A threonine, small and polar, sits on the exposed β-sheet of the target, MaoC from Pseudomonadota, at a site that mixes short side chains with hydrophobic and charged ones. The structures described here are models, and each effect on binding is computed from a modelled interface rather than measured.

The target sequence is: MSDQVVEAMGRLTVGESYTVRKTISESDVYLYAGIVGDFHPNHVDEEYAVKHLGRRVAHGALLPGFVSRATVDMIGERLNPPGYAAQEFRLKMISPVFIGDTINTTVTVSGLDPERRKVVMTTEIRVGDRLCAVGDTTVKILRPVEEYASAGSEGRVGSNR

The starting binder, an 80-residue minibinder, is: SKRLRRRFNVTFVAQLAAILRRHADTSLPPADATMVYGILDEAERDVRTAPDSEAAVDRLWDGLDTVPELSGRGPNRWFF

Predicted structure:
């Protein structure tokens, strides 16, 4: 286990948290639908969505992106060097996020594993007092560039490890 | 190590339980809230004592799936 990984993890504390706020717009949902090809009428057909859900809803699959953003904002700088990559998202959808809702995405450090180079965080997504999703996420701290890269000056290797 | 992993799972379950108890206190019908409190109390004991704490976390998720308002089967105003 390298000193750089130990130093990075030493900057984190179990129980610390960070919250990111974002209003989910119609443009956000339609852009996401276009990127991934998910045009289910829940997201893009107002009459269908009103009948079935009350309002058009954001894709459940869009929400992990905001978990990732909260992670970047909380720990991205502190884990660089050596950097990190996402390893696992688990998110249980409890209530829909509707177009126009402002979500608050909170990540809270629940585990620091220096041997496996993992940071585990509990996740929560809310609209006001309404709980929309809960779960956890894991990021993996990368091996330092000098341990990974072959001999040579400043050879950095792009890696999500 | 198993001991380190158990510590992580205990912390996660405690943090998740705090979130879900708050939700049950403020937003769930009384029957669903009662189910949630029981599930969370058992999960907090289970994660500390089970031979495999990862399996205890899995049982917690399975238990939460039985609660109508957490599984999409309930008559909450967001779905009906």
């Amino acid at each position: 286990m390298s000193d750089q990984v130990v130093e990075a993890m030493g900057r984190l504390t179990v129980g610390e948290s960070y919250t990111v706020r974002k209003t989910i717009s119609e443009s956000d949902v339609y852009l996401y639908a276009g990127i991934v090809g998910d045009f289910h009428p829940n997201h893009v057909d107002e009459e269908y969505a009103v009948k079935h859900l009350g309002r058009r809803v954001a894709h459940g699959a869009l929400l992990p992106g905001f978990v990732s953003r909260a992670t970047v904002d909380m720990i991205g700088e502190r884990l660089n060097p050596p950097g990190y990559a996402a390893q696992e998202f688990r998110l249980k959808m409890i209530s829909p996020v509707f177009i126009g809702d402002t979500i608050n995405t909170t990540v809270t450090v629940s585990g620091l594993d220096p041997e496996r180079r993992k940071v585990v965080m509990t996740t929560e997504i809310r609209v006001g007092d309404r709980l929309c999703a809960v779960g956890d996420t894991t990021v993996k701290i990368l091996r330092p560039v000098e341990e990974y890269a072959s001999a040579g000056s400043e050879g950095r290797v792009g890696s999500n490890r | 190590s198993k001991r380190l992993r158990r510590r992580f799972n205990v912390t996660f379950v405690a943090q998740l339980a705090a979130i879900l108890r708050r939700h049950a206190d403020t937003s769930l019908p009384p029957a669903d809230a009662t189910m949630v409190y029981g599930i969370l109390d058992e999960a907090e004991r289970d994660v500390r004592t089970a031979p495999d704490s990862e399996a205890a976390v899995d049982r917690l998720w399975d238990g939460l799936d039985t609660v109508p308002e957490l599984s999409g089967r309930g008559p909450n105003r967001w779905f009906f």

That threonine is T122. The binder lays its first helix across it, with F12 and Q15 in direct contact. The third helix brings W61 and D65 against the target's K92, and the C-terminal loop reaches the target's I94, P96 and F98. Every mutation is in the binder, and residues numbered above 80 always belong to the target. Each variant is made from, and compared with, the best design so far, called the template.

The variant T11L+R22K is expected to be a much weaker binder than the starting design. Both positions lie in the first helix, where T11 rests against S110 and R22 forms a salt bridge with E124, close to the like-charged R126. Leucine is bulkier than threonine and lacks its hydroxyl, while lysine keeps the charge of arginine but offers fewer hydrogen-bonding geometries. The variant cannot be placed reliably on the target, and the loss cannot be assigned to either mutation.

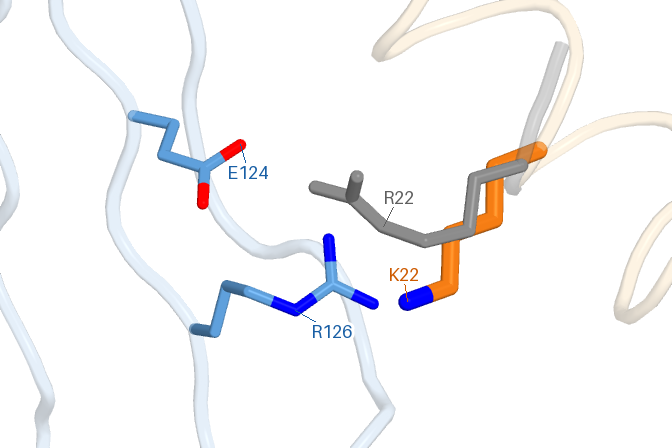
R22K beside the target's E124 and R126, with the old side chain in gray, the new one in orange and target residues in blue. In every panel, a dashed line is a polar contact in that particular model; the text goes by what most predictions agree on, which may be fewer bonds.

With Q15S+F79L, predicted binding is much weaker. Q15 extends from the first helix to lie against S110 and T122, hydrogen bonding to T122 and to the backbone of V109. F79, in the terminal loop, sits on P96, a common pairing of an aromatic ring with proline. Serine shortens the first side chain and leucine removes the ring from the second. Either change could matter, and the model settles on no dependable arrangement.

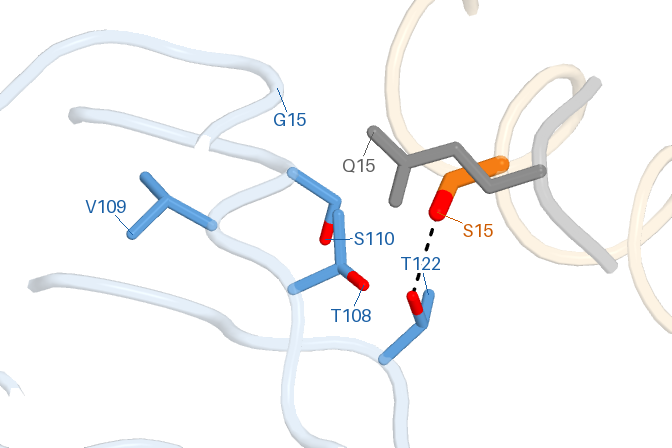
Q15S with the target's G15, T108, V109, S110 and T122.

L4F+R22P gives weaker predicted binding. Near the start of the first helix, L4 touches D113, whereas the larger phenylalanine meets P114. Proline at position 22 gives up the salt bridge to E124 and makes no lasting contact in its place. Having no backbone NH, it may also distort the helix. Elsewhere, F12 loses touch with G135 and W61 with V134, so the disturbance extends beyond the mutated residues.

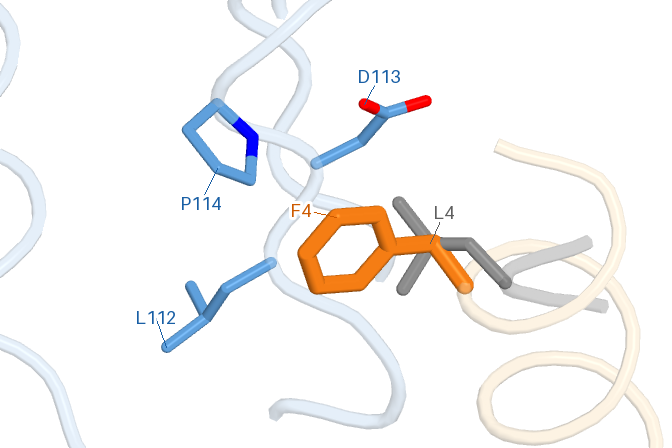
L4F near the target's L112, D113 and P114.

For W61Q+F79M, the prediction is a much weaker binder. The indole of W61, on the third helix, covers R90, K92, V134 and G135. A broad ring suits this patch because it can lie against both a valine and the aliphatic stems of basic residues. Glutamine is narrower and more polar, and methionine replaces the ring over P96 with a flexible chain. No reliable complex emerges. Lost aromatic surface is a plausible cause, though the share of each position is unknown.

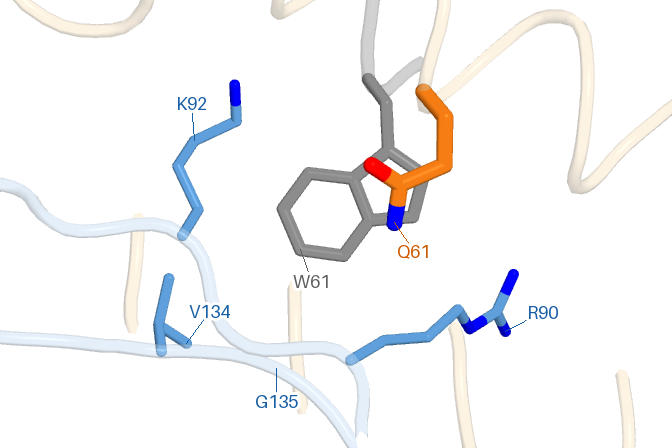
W61Q with the target's R90, K92, V134 and G135.

R22Y on its own is expected to weaken binding. Tyrosine removes the positive charge near R126, but it cannot form the salt bridge to E124, and the binder's placement becomes uncertain. Arginine seems to gain more from its acidic partner than it pays for its basic neighbor.

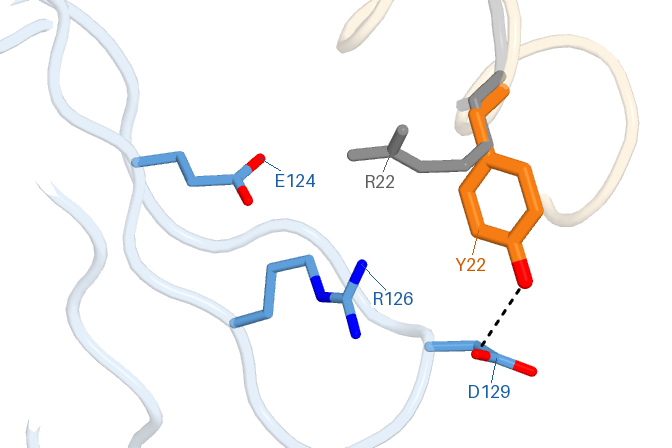
R22Y among the target's E124, R126 and D129.

Predicted binding is far weaker for Q15N. Asparagine keeps the amide of glutamine but is one methylene shorter, and the variant has no well-defined position on the target. The likely problem is reach, since the shorter side chain may not span the gap to V109, S110 and T122. A substitution can conserve chemistry and still fail to conserve geometry.

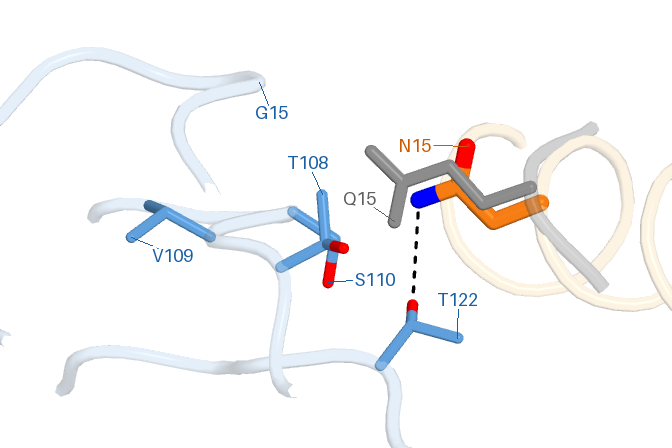
Q15N facing the target's G15, T108, V109, S110 and T122.

L16I+W78Y is expected to be a stronger binder, and it becomes the template. In the first helix, L16 touches V134, while the β-branched isoleucine touches T122. In the terminal loop, W78 lies against P96 and F98, while tyrosine keeps P96 and meets the target's L53. The neighbors adjust as well: I19 picks up V134 and H23 picks up I94, while the contacts of L4 with D113, F12 with G135 and W61 with V134 disappear. The gain may come from a better overall seating, and neither mutation can be credited alone.

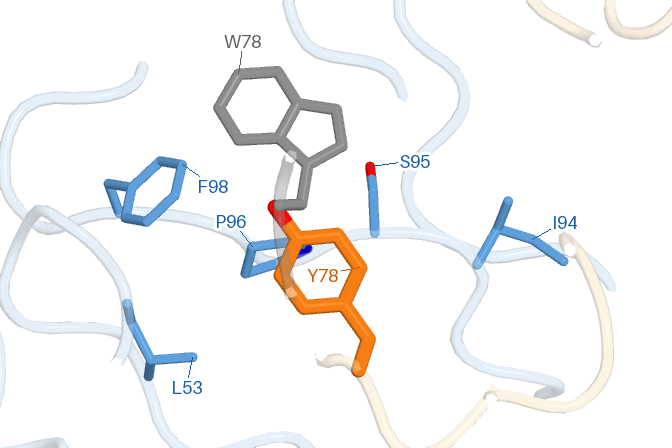
W78Y, with the old binder overlaid on the new pose, near the target's L53, I94, S95, P96 and F98.

On this template, Q15M+E54Q is predicted to bind much more weakly. Q15 retains its hydrogen bonds and also touches T108, and E54, in the third helix, forms a salt bridge with R116. Methionine has similar length to glutamine but no amide, and glutamine has the shape of glutamate but no charge. The complex cannot be modelled with confidence, and this pair alone does not show which change is responsible.

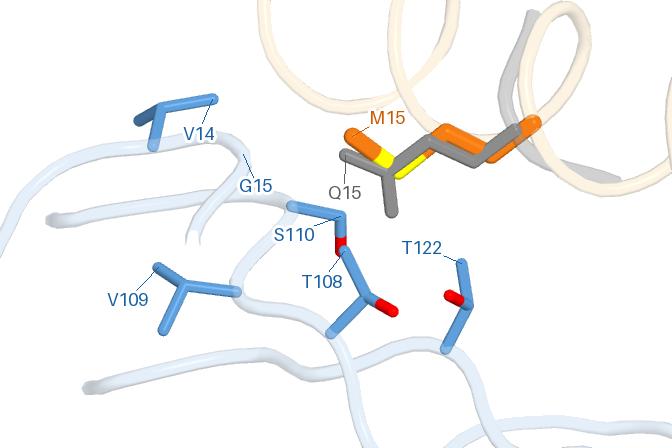
Q15M with the target's V14, G15, T108, V109, S110 and T122.

R22E+E54D yields a weaker predicted binder. In the template, R22 now lies along R126 and forms its salt bridge with D129. Glutamate reverses the charge and pairs with R126 instead. At position 54, the shorter aspartate loses the bridge to R116 and finds no stable partner, and Q15 slips away from T108. The new ion pair is evidently not enough to offset what is lost.

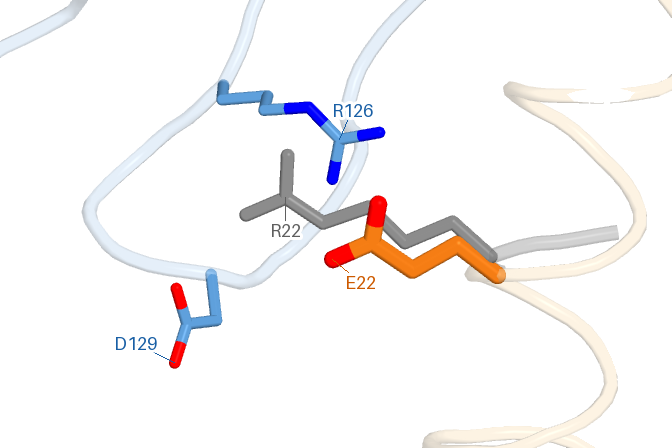
R22E beside the target's R126 and D129.

R22N is also expected to be a weaker binder. The short, neutral asparagine only grazes R126 and has no salt bridge to D129, and the contact between Q15 and T108 is again lost. As with tyrosine, removing the like-charge pairing brings no net benefit, which suggests that this position needs length and a charged partner.

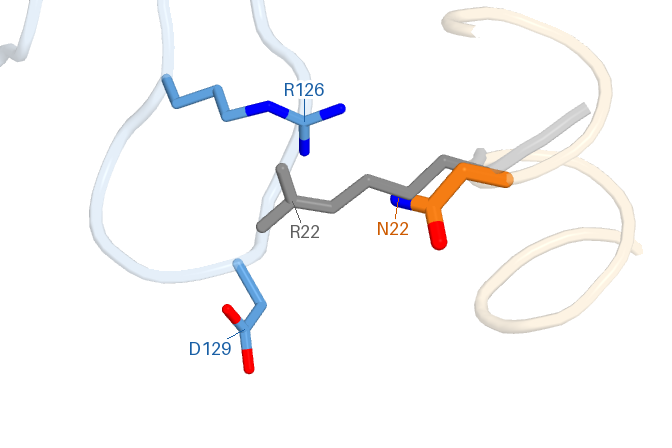
R22N with the target's R126 and D129.

With R5Y+L70F, predicted binding is weaker. R5, early in the first helix, lies against the like-charged R116, and tyrosine exchanges this for a hydrogen bond to D113. In the terminal loop, L70 touches I94 and makes a backbone hydrogen bond to K92; phenylalanine keeps only the contact with I94. W61 regains V134, but R77 loses its hydrogen bond to the backbone of the target's H52. The larger ring may displace the loop, although an effect of position 5 cannot be excluded.

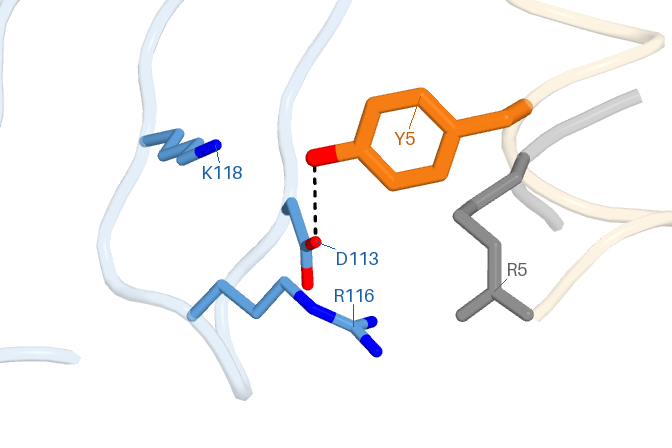
R5Y near the target's D113, R116 and K118.

E54D alone makes predicted binding much weaker. The charge is unchanged, but aspartate does not maintain the salt bridge with R116, and Q15 loses T108. Position 54 appears to need a carboxylate at the full length of glutamate. Since the drop is milder when R22E accompanies this mutation, the pairing of E22 with R126 may partly compensate in that variant.

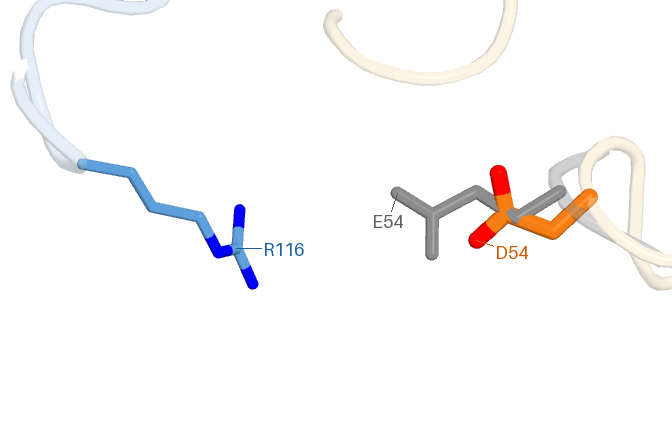
E54D and the target's R116.

The variant E69F+R77E is expected to bind more weakly. Both residues are in the terminal loop. E69 only brushes I94, and phenylalanine makes a fuller hydrophobic contact there. Glutamate at position 77, however, cannot donate the hydrogen bond that arginine makes to the backbone of the target's H52. Farther away, R22 leaves R126 and D129 for E124. The added packing seems not to repay these changes, though the two mutations are not separated.

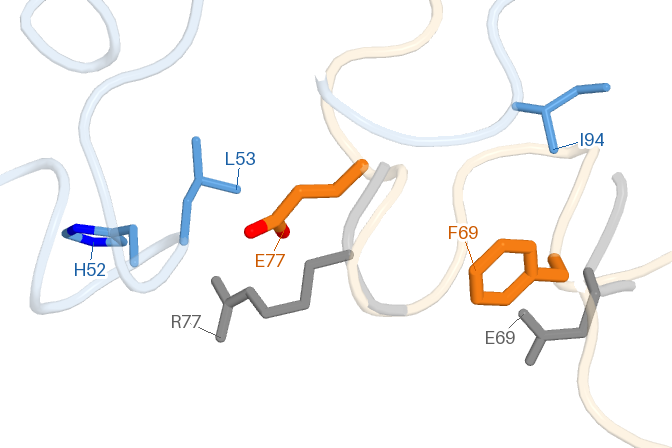
R77E and E69F with the target's H52, L53 and I94.

F80L lowers the predicted binding strength. The binder's last residue touches M93 as phenylalanine, but as leucine it has no persistent contact. The hydrogen bond from R77 to the target's H52 vanishes too, suggesting that the terminal ring helps hold the loop in place.

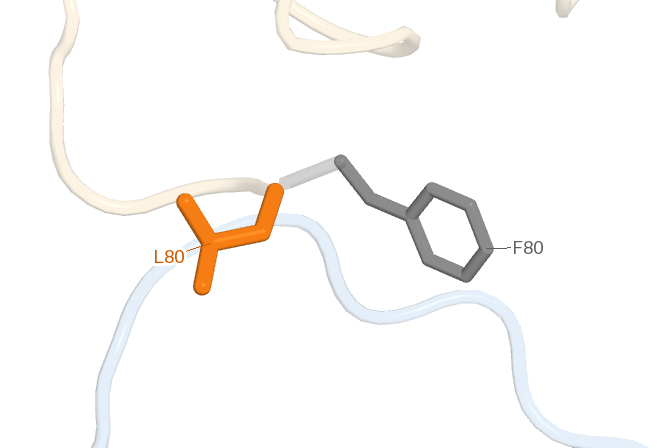
F80L, with the old binder overlaid on the new pose and no target residue near enough to be drawn.

Predicted binding is stronger with F12Y, which joins L16I+W78Y in the template. F12 lies in the first helix against S110, T122 and D136. Tyrosine keeps all of these contacts and adds a hydrogen bond to D136, while W61 recovers its contact with V134. The hydroxyl probably helps by giving a nearby carboxylate a polar partner at no cost in ring packing.

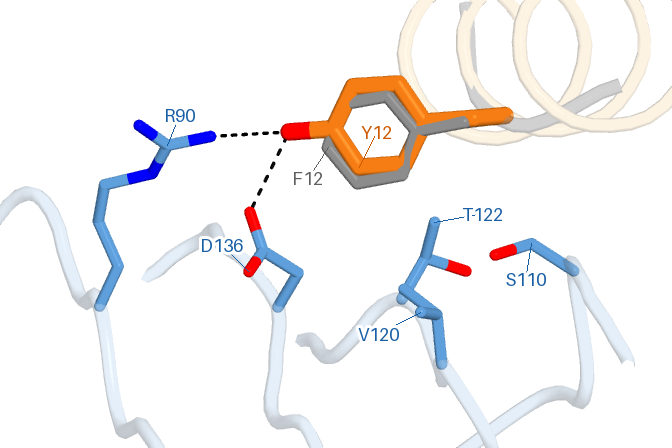
F12Y among the target's R90, S110, V120, T122 and D136.

Q15M leaves predicted binding about the same, and the template keeps glutamine. Methionine still lies against T108, S110 and T122, without the hydrogen bonds to V109 and T122. T11 loses S110, and R77 loses the target's H52. Set beside Q15N, this suggests that length and packing matter more here than the amide. It also points to E54Q as the likelier cause of the loss in Q15M+E54Q, although the templates differ.

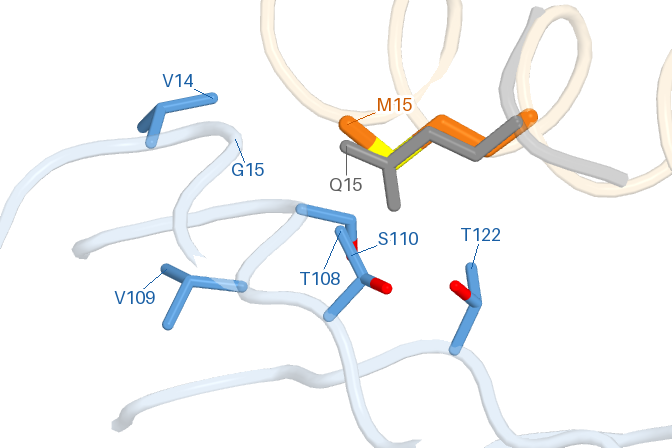
Q15M beside the target's V14, G15, T108, V109, S110 and T122.

F8N is expected to be a stronger binder, and the mutation is kept. F8, in the first helix, rests against G111 and L112. Asparagine stays in contact with G111 and hydrogen bonds to the backbone of L112, and L4 returns to D113. The exposed backbone of this strand seems better served by a small amide than by a large nonpolar ring.

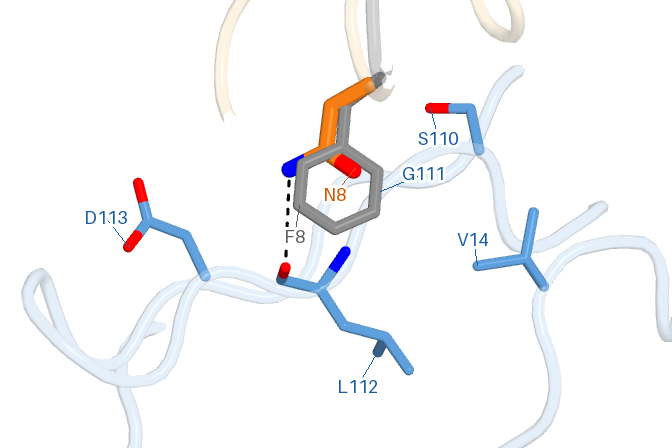
F8N with the target's V14, S110, G111, L112 and D113.

The best design overall carries F8N+F12Y+L16I+W78Y. Its interface is modelled with confidence, and it is expected to be a much stronger binder than the starting design.

Its sequence is: SKRLRRRNNVTYVAQIAAILRRHADTSLPPADATMVYGILDEAERDVRTAPDSEAAVDRLWDGLDTVPELSGRGPNRYFF

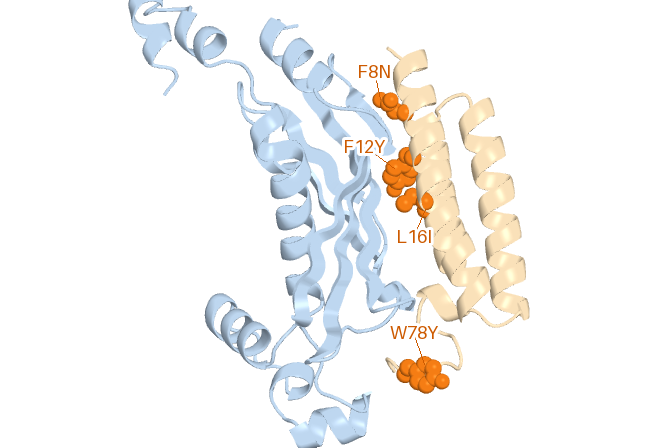
The final complex, with the target in pale blue, the binder in pale orange and the side chains that differ from the start as orange spheres.

The predictions favor a binder whose first helix matches the polar groups of the MaoC sheet: a small amide at position 8 for the backbone of L112, a tyrosine at 12 for D136, and a long side chain at 15, glutamine or methionine, over T108, S110 and T122. Aliphatic residues at 16 and 19 cover T122, L131 and V134. Arginine is preferred at 22, within reach of D129 or E124, and glutamate at 54, opposite R116.

On the other side of the interface, the favored design keeps W61 and D65 against K92, L70 against I94, and aromatic residues at 78 to 80, near the target's P96 and L53. The evidence for 16, 61, 70, 78 and 79 comes only from paired mutations, Y78 has no steady contact in the final model, and 19 and 65 are never varied. The predictions argue against shortening the side chains at 15, 22 or 54, stripping the ring from position 80, and trading an established salt bridge or backbone hydrogen bond for extra hydrophobic bulk.